Tuning a nanobody against a bacterial histidine kinase

The target was a histidine kinase from Alphaproteobacteria, possibly just one domain of the full protein. Its sequence: MAISDMIADSIVAAVISDPRLPDNPIIECNAAFEALTGYTREEVIGRNCRFLTGAGTEPQLMETLRAGIRERRPVMVEILNYRKDGHPFRNAVMVAPIFDSEGELLYFLGSQMQIPDGPDESRAAAARVKVEGLSPRQRTVLLAMAKGQLNKQIAHALGVSERTVKMHRAAMLRALGAQTTADAVRLAIEAGF

The site brought together the start of the target's chain, a loop running from Asp18 to Pro25, strand residues Ile27, Glu28 and Tyr107, and a stretch from Glu42 to Arg47.

The binder was a nanobody, numbered here sequentially along its chain, with binding loops CDR1, CDR2 and CDR3. It started as: QVQLVEYGGGSVQAGGYLRLSCVASGSTFPILYMGWYRQAPGKERELVASIFINGRTKYADSVKGRFTISRDNAKNTVYLQMNSLKPEDTAVYYCAAYENTRRGKLYWGQGTQVTVSS

Predicted complex (target, then binder):
Amino acid sequence: MAISDMIADSIVAAVISDPRLPDNPIIECNAAFEALTGYTREEVIGRNCRFLTGAGTEPQLMETLRAGIRERRPVMVEILNYRKDGHPFRNAVMVAPIFDSEGELLYFLGSQMQIPDGPDESRAAAARVKVEGLSPRQRTVLLAMAKGQLNKQIAHALGVSERTVKMHRAAMLRALGAQTTADAVRLAIEAGF
Amino acid sequence: QVQLVEYGGGSVQAGGYLRLSCVASGSTFPILYMGWYRQAPGKERELVASIFINGRTKYADSVKGRFTISRDNAKNTVYLQMNSLKPEDTAVYYCAAYENTRRGKLYWGQGTQVTVSS
Repeated sequence: MAISDMIADSIVAAVISDPRLPDNPIIECNAAFEALTGYTREEVIGRNCRFLTGAGTEPQLMETLRAGIRERRPVMVEILNYRKDGHPFRNAVMVAPIFDSEGELLYFLGSQMQIPDGPDESRAAAARVKVEGLSPRQRTVLLAMAKGQLNKQIAHALGVSERTVKMHRAAMLRALGAQTTADAVRLAIEAGF
Repeated sequence: QVQLVEYGGGSVQAGGYLRLSCVASGSTFPILYMGWYRQAPGKERELVASIFINGRTKYADSVKGRFTISRDNAKNTVYLQMNSLKPEDTAVYYCAAYENTRRGKLYWGQGTQVTVSS
């Protein structure tokens, strides 16, 4: 299964980067990312996401993102970014690591959402309600995904088949109203997990 | 799966030039990234130059202006033109390739020796 399936066909802008390549370049993005930023996939592949920054971008938020990446942990900031045409937008950026079964870092998932300036209480509260509404098994699967585990790792941890994990994952996505792995992971992080 | 074979290594005097090439075979999906890395005895392998399928390049500071990377996507081949060679460029040069749809593992060649004598 291609890594792009984690972000494909979502209305939420997303990218995948590979930290094993120099400067953690983007290796995949979805159509929503192209629409949000004004850059085509061809223009984006091989670049580090910092290309979205500009004169008004907050240095302390850039460092918060860099620290999360360096420490291999999920991070979210609401940072000022710029479209290809120079138009600024407030970007609720999520970055989360993905690990293999041996604990080695494979990828970072990135998610981007244009938001209004101002307090961000409504998204966190809505995310928490959705996550708290999951069944115990669905919540277990979601939290494992948010920690960067893939289906094989989750199946092993739960003592079930990968087919069973896929069934729980599908049910969990439907319960959250999420289209992709990246969408679900974003909700978990917004809810505080 | 992906196999990489390097060509063009050898010995040259300082100030000279060499051209390396590397052919990737056995890929099922596009080779998104190709690069040249080098390793001198007792040192860690370091990036020299890299190139994405869309032509985007990156160079180590120590080789900027002297080395040029290019690729032929139809042949899955990457080239490194190495000009104004210095003794510190002496190393084993490794080709690397990244296949787009697998786990994203870098595949490595066996390496080719480049020796620059003063």

Each step made one replacement in the running best. All structures and binding effects described here came from a model and are not experimental results.

The first step changed arginine 56 to valine in CDR2, and the design came out ahead in the prediction. The arginine had hydrogen-bonded to the backbone of target Glu43 and rested against Gly46 and Arg47, putting two positive charges close together. Valine only grazed target Ile45 and Gly46, so relief from that repulsion may have outweighed the lost contacts. CDR3 also changed: Arg102 settled against target Ala2, while some backbone hydrogen bonds and a salt bridge from Arg103 to target Asp100 disappeared. Val56 was carried forward.

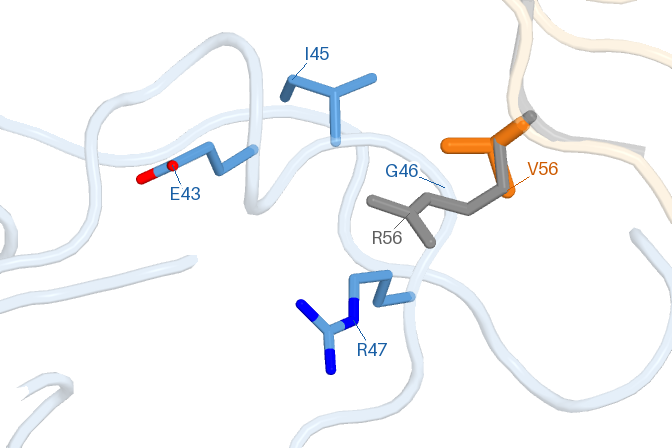
Arginine 56 to valine, with the old side chain in gray, the new one in orange, and target Glu43, Ile45, Gly46 and Arg47 in blue. Dashes in these pictures mark polar contacts in a single prediction; the text follows the consensus of the predictions, so the two can differ.

Changing arginine 103 to asparagine in CDR3 was predicted to diminish binding. Backbone hydrogen bonds had linked this position to target Arg20 and Tyr107, whereas asparagine made only glancing contact with Tyr107. The smaller side chain may have supported the loop less well. Arg103 stayed.

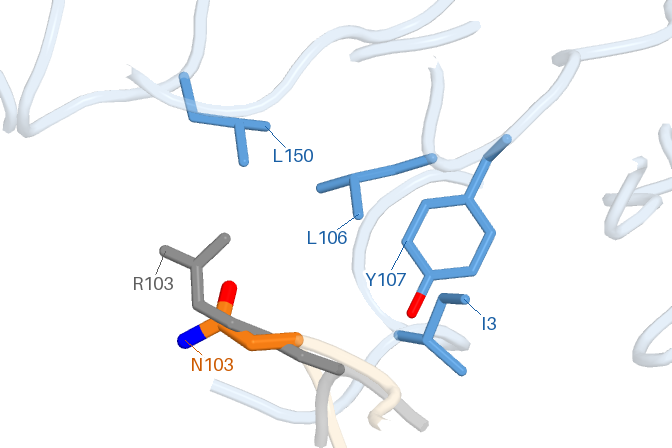
Arginine 103 to asparagine, with target Ile3, Leu106, Tyr107 and Leu150.

Next door, arginine 102 to glycine underperformed in silico. Arginine had leaned on target Ala2, and glycine merely brushed Ile3 and Tyr107. The loop seemed to have given up a contact without finding a firm substitute, and the running best was unchanged.

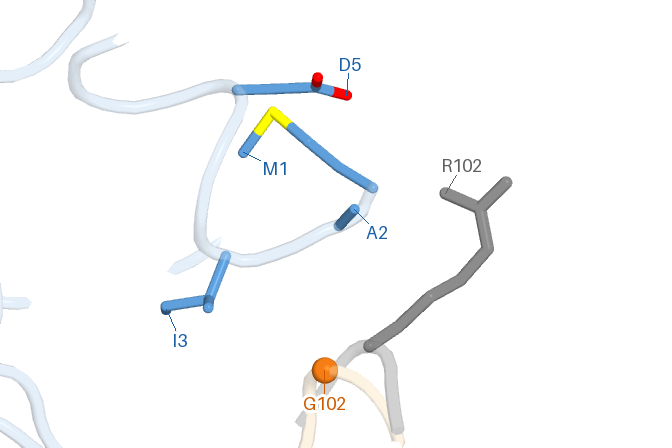
Arginine 102 to glycine, with target Met1, Ala2, Ile3 and Asp5.

With leucine 32 to arginine in CDR1, predicted affinity fell sharply. Leucine had sat against target Ile27, a pairing of hydrophobic side chains. The model could not place the arginine variant reliably, but a long, charged residue was plausibly a poor neighbor for that nonpolar surface. Leu32 was kept.

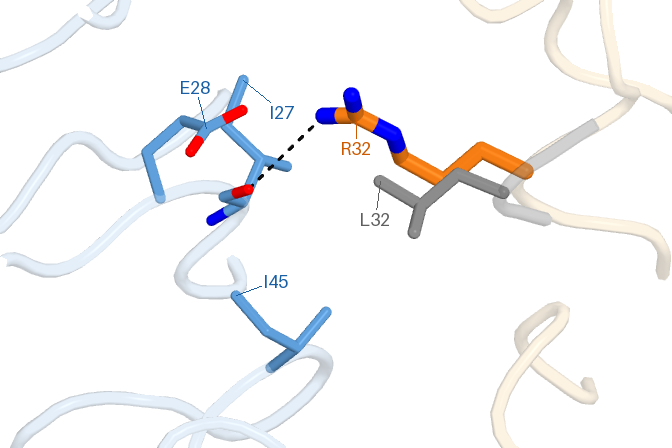
Leucine 32 to arginine, with target Ile27, Glu28 and Ile45.

Replacing asparagine 100 with tryptophan in CDR3 was predicted to boost binding. Asparagine had made no lasting contact with the target, while tryptophan lay against Ile27. Its broad ring system probably covered hydrophobic surface that the small polar residue had left unused. The design with Val56 and Trp100 became the running best, and in it the backbone of Arg102 was hydrogen-bonded to that of target Ile3.

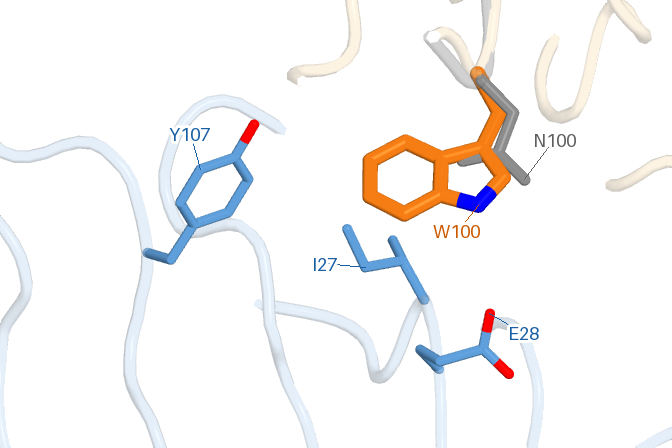
Asparagine 100 to tryptophan, with target Ile27, Glu28 and Tyr107.

Phenylalanine 52 to alanine, in CDR2, left the nanobody far less likely to bind, by the model. The phenyl ring had nestled against target Leu21, Pro25 and Gly46. No trustworthy arrangement emerged for the variant, presumably because a methyl group could not fill the ring's place. Phe52 remained.

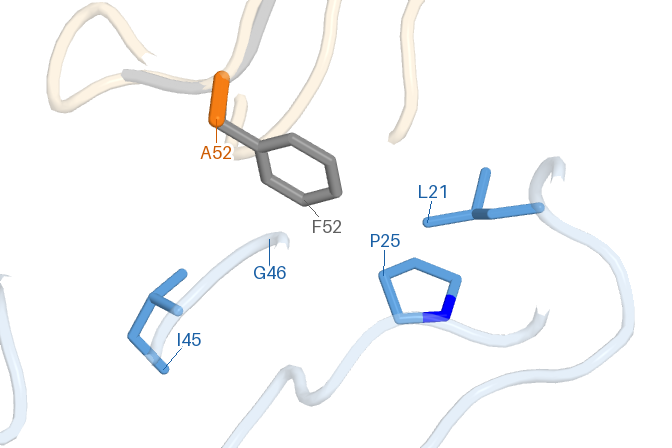
Phenylalanine 52 to alanine, laid onto the earlier design's pose, with target Leu21, Pro25, Ile45 and Gly46.

The step from arginine 102 to valine came out behind in the prediction. Valine kept the contact with target Ala2, but the backbone pairing with Ile3 gave way to a backbone hydrogen bond to Tyr107. Valine branches close to the main chain and limits its shapes, which may have disfavored the pairing. It was not adopted.

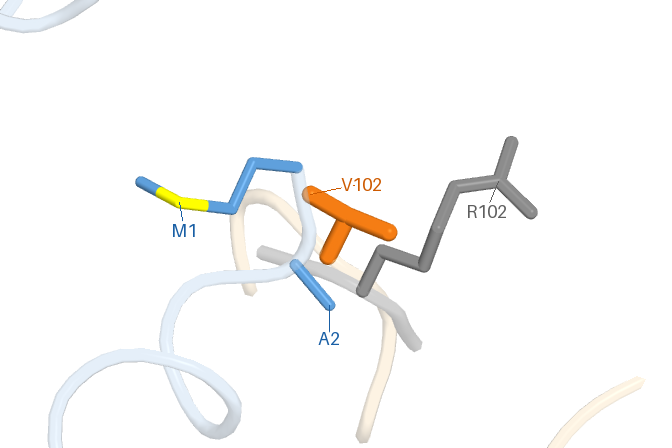
Arginine 102 to valine, with target Met1 and Ala2.

Predicted affinity also fell with arginine 102 to isoleucine. This similarly branched residue touched target Met1 as well as Ala2, and it too traded the Ile3 bond for one to Tyr107. The added nonpolar contact apparently did not make up for the exchange, so the running best stood.

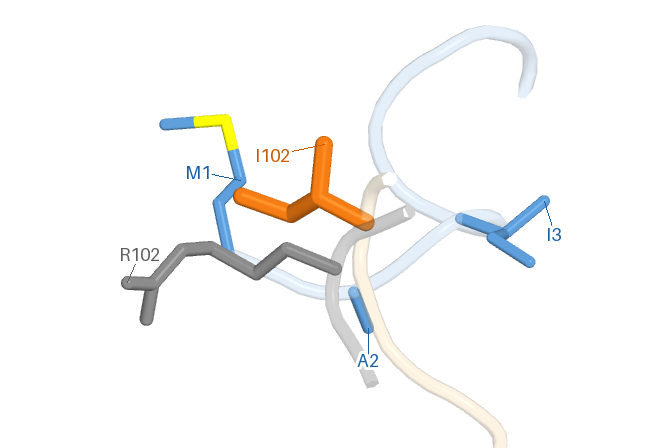
Arginine 102 to isoleucine, with target Met1, Ala2 and Ile3.

Back in CDR2, asparagine 54 to glycine underperformed in silico. The asparagine had hydrogen-bonded to the backbone of target Glu42 and Ile45, and glycine had no stable contact at all. A short amide suits exposed backbone groups, and losing those bonds was the likely cost. Asn54 was retained.

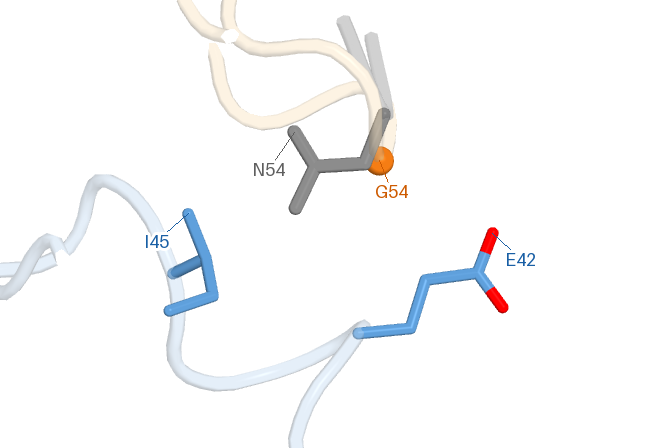
Asparagine 54 to glycine, with target Glu42 and Ile45.

Tyrosine 33 to lysine, in CDR1, came out far behind in the prediction. Tyrosine had pressed against target Leu21 and Pro22, and aromatic rings are good partners for proline. With lysine, the model found no convincing complex. A flexible, charged chain was probably no substitute for the flat ring, and Tyr33 stayed.

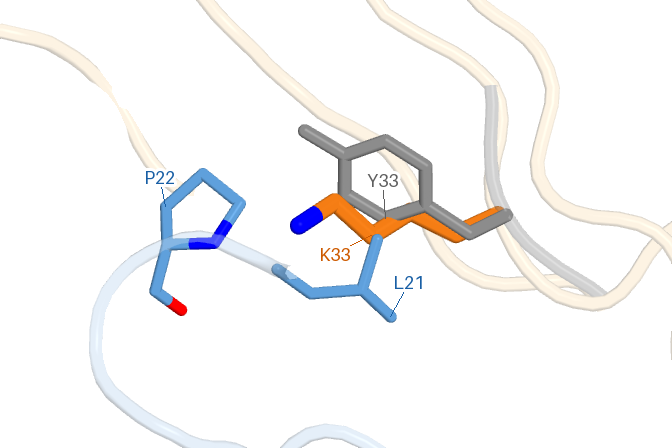
Tyrosine 33 to lysine, laid onto the earlier design's pose, with target Leu21 and Pro22.

Changing tryptophan 100 to phenylalanine in CDR3 made the design less likely to bind, by the model. Phenylalanine contacted target Ile3 instead of Ile27. An aromatic ring alone did not seem to be enough, and tryptophan's larger one may have been needed to reach Ile27. Trp100 kept its place.

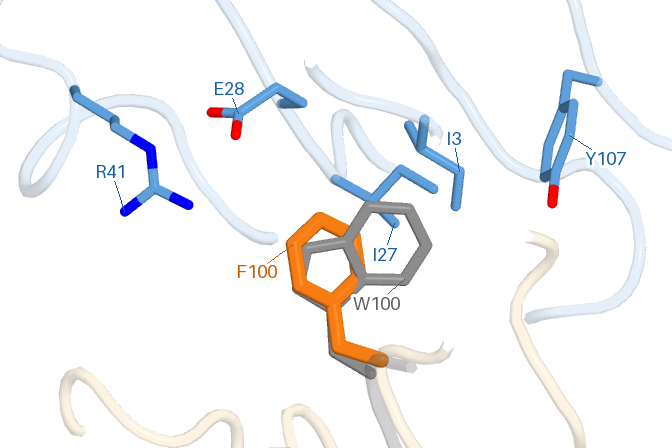
Tryptophan 100 to phenylalanine, with target Ile3, Ile27, Glu28, Arg41 and Tyr107.

The replacement of the binder's leucine 106 with serine, also in CDR3, was predicted to diminish binding. Leucine had only skimmed target Arg20 and Leu21. Serine lost that contact, although binder Asn54 now rested against target Glu42. Even light hydrophobic cover may have helped here, but such small changes explained the result only in part. The leucine was kept.

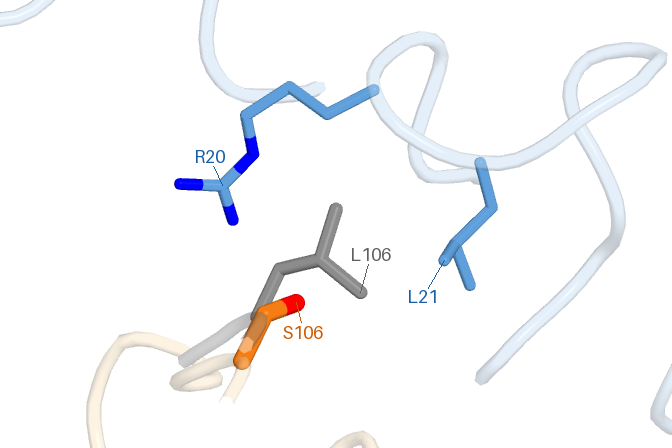
Leucine 106 to serine, with target Arg20 and Leu21.

Arginine 103 to phenylalanine left predicted affinity about level. The backbone hydrogen bonds to target Arg20 and Tyr107 vanished, and the ring lightly touched Met1, Ile3 and Tyr107. Asparagine had lost the same bonds and fared worse, albeit in an earlier design, so bulk may have mattered more than charge at this position. The running best retained Arg103.

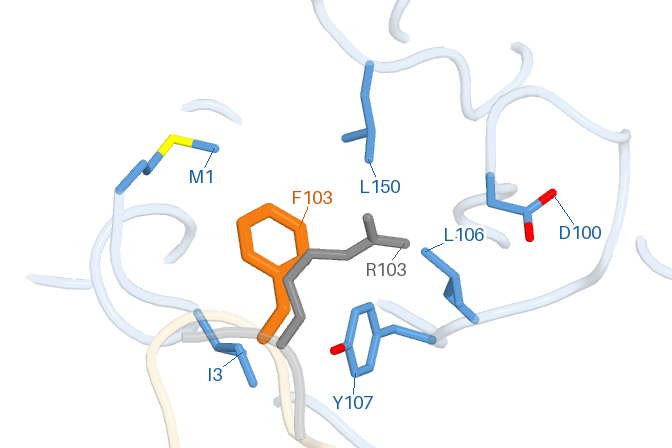
Arginine 103 to phenylalanine, with target Met1, Ile3, Asp100, Leu106, Tyr107 and Leu150.

Phenylalanine 52 to asparagine was predicted to diminish binding greatly. As with alanine, the model could not settle on a way to seat the nanobody. Both variants removed the ring from target Leu21, Pro25 and Gly46, suggesting that this spot needed a large nonpolar side chain. Phe52 stayed again.

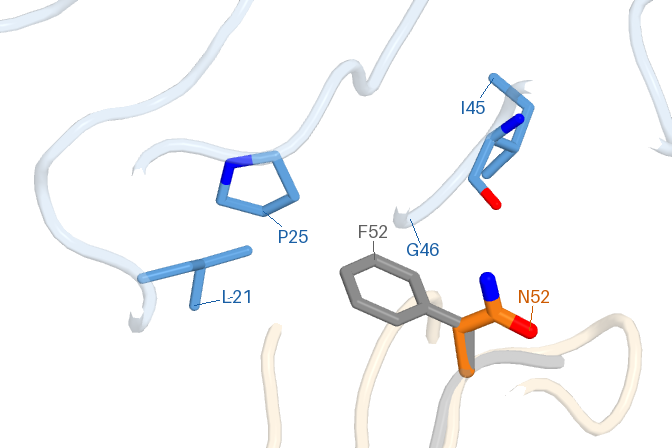
Phenylalanine 52 to asparagine, laid onto the earlier design's pose, with target Leu21, Pro25, Ile45 and Gly46.

Arginine 102 to glycine, tried now with Trp100 present, outperformed the running best in silico. Glycine gave up the contact with target Ala2, but its backbone hydrogen-bonded to the backbones of both Ile3 and Ser4. Binder Trp100 gained contacts with target Ser4 and Tyr107, and Tyr98 with Ile27, while Arg103 lost its backbone bonds to Arg20 and Tyr107. Only Trp100 distinguished this design from the earlier glycine variant. The tryptophan may have anchored the loop so that glycine's flexibility could yield a closer fit. Gly102 was carried forward.

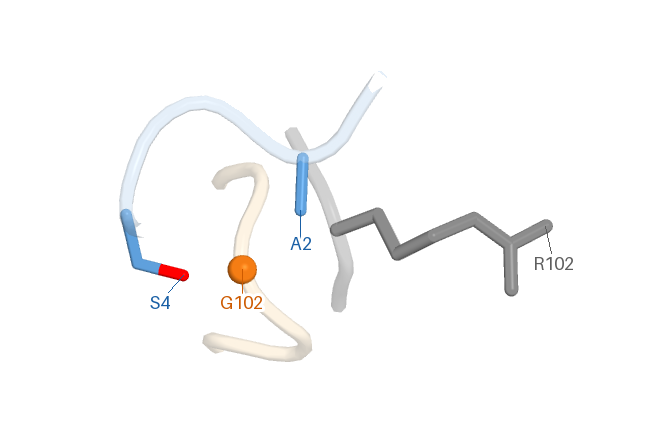
Arginine 102 to glycine, with target Ala2 and Ser4.

The best design overall therefore combined Val56, Trp100 and Gly102. It came out far ahead of the starting nanobody in the prediction, with a confidently modelled interface. Its sequence: QVQLVEYGGGSVQAGGYLRLSCVASGSTFPILYMGWYRQAPGKERELVASIFINGVTKYADSVKGRFTISRDNAKNTVYLQMNSLKPEDTAVYYCAAYEWTGRGKLYWGQGTQVTVSS

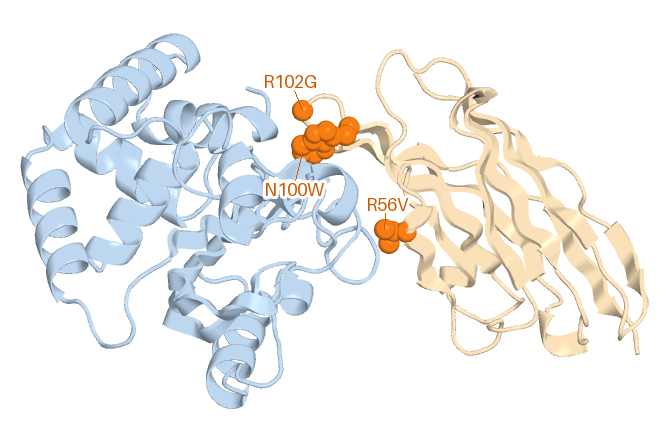
The final complex, with the target in pale blue, the binder in pale orange and the side chains that differ from the start as orange spheres.

For this target, the predictions favored aromatic cover over its hydrophobic surface: binder Tyr33 on Leu21 and Pro22, Phe52 on Leu21, Pro25, Ile45 and Gly46, and Trp100 across Ser4, Ile27, Glu28 and Tyr107. Binder Tyr98 lay on Leu21 and Ile27 and hydrogen-bonded to Asp18, and framework residues Leu47 and Lys58 met Pro22, though none of these was varied.

Around that core, the model favored backbone hydrogen bonding. Binder Asn54 used the backbone of target Glu42 and Ile45, and the backbone of Gly104 bonded to Arg20 and Tyr107. Glycine at 102 paired with target Ile3 and Ser4, but was preferred only alongside Trp100. Leucine was the better choice at binder positions 32 and 106, and a large side chain seemed to suit 103.

The predictions argued most strongly against charged replacements at binder positions 32 and 33 and small or polar ones at 52. They also disfavored a smaller residue at 100, valine or isoleucine at 102, and arginine at 56, where neutral valine avoided setting a positive charge beside the target's Arg47.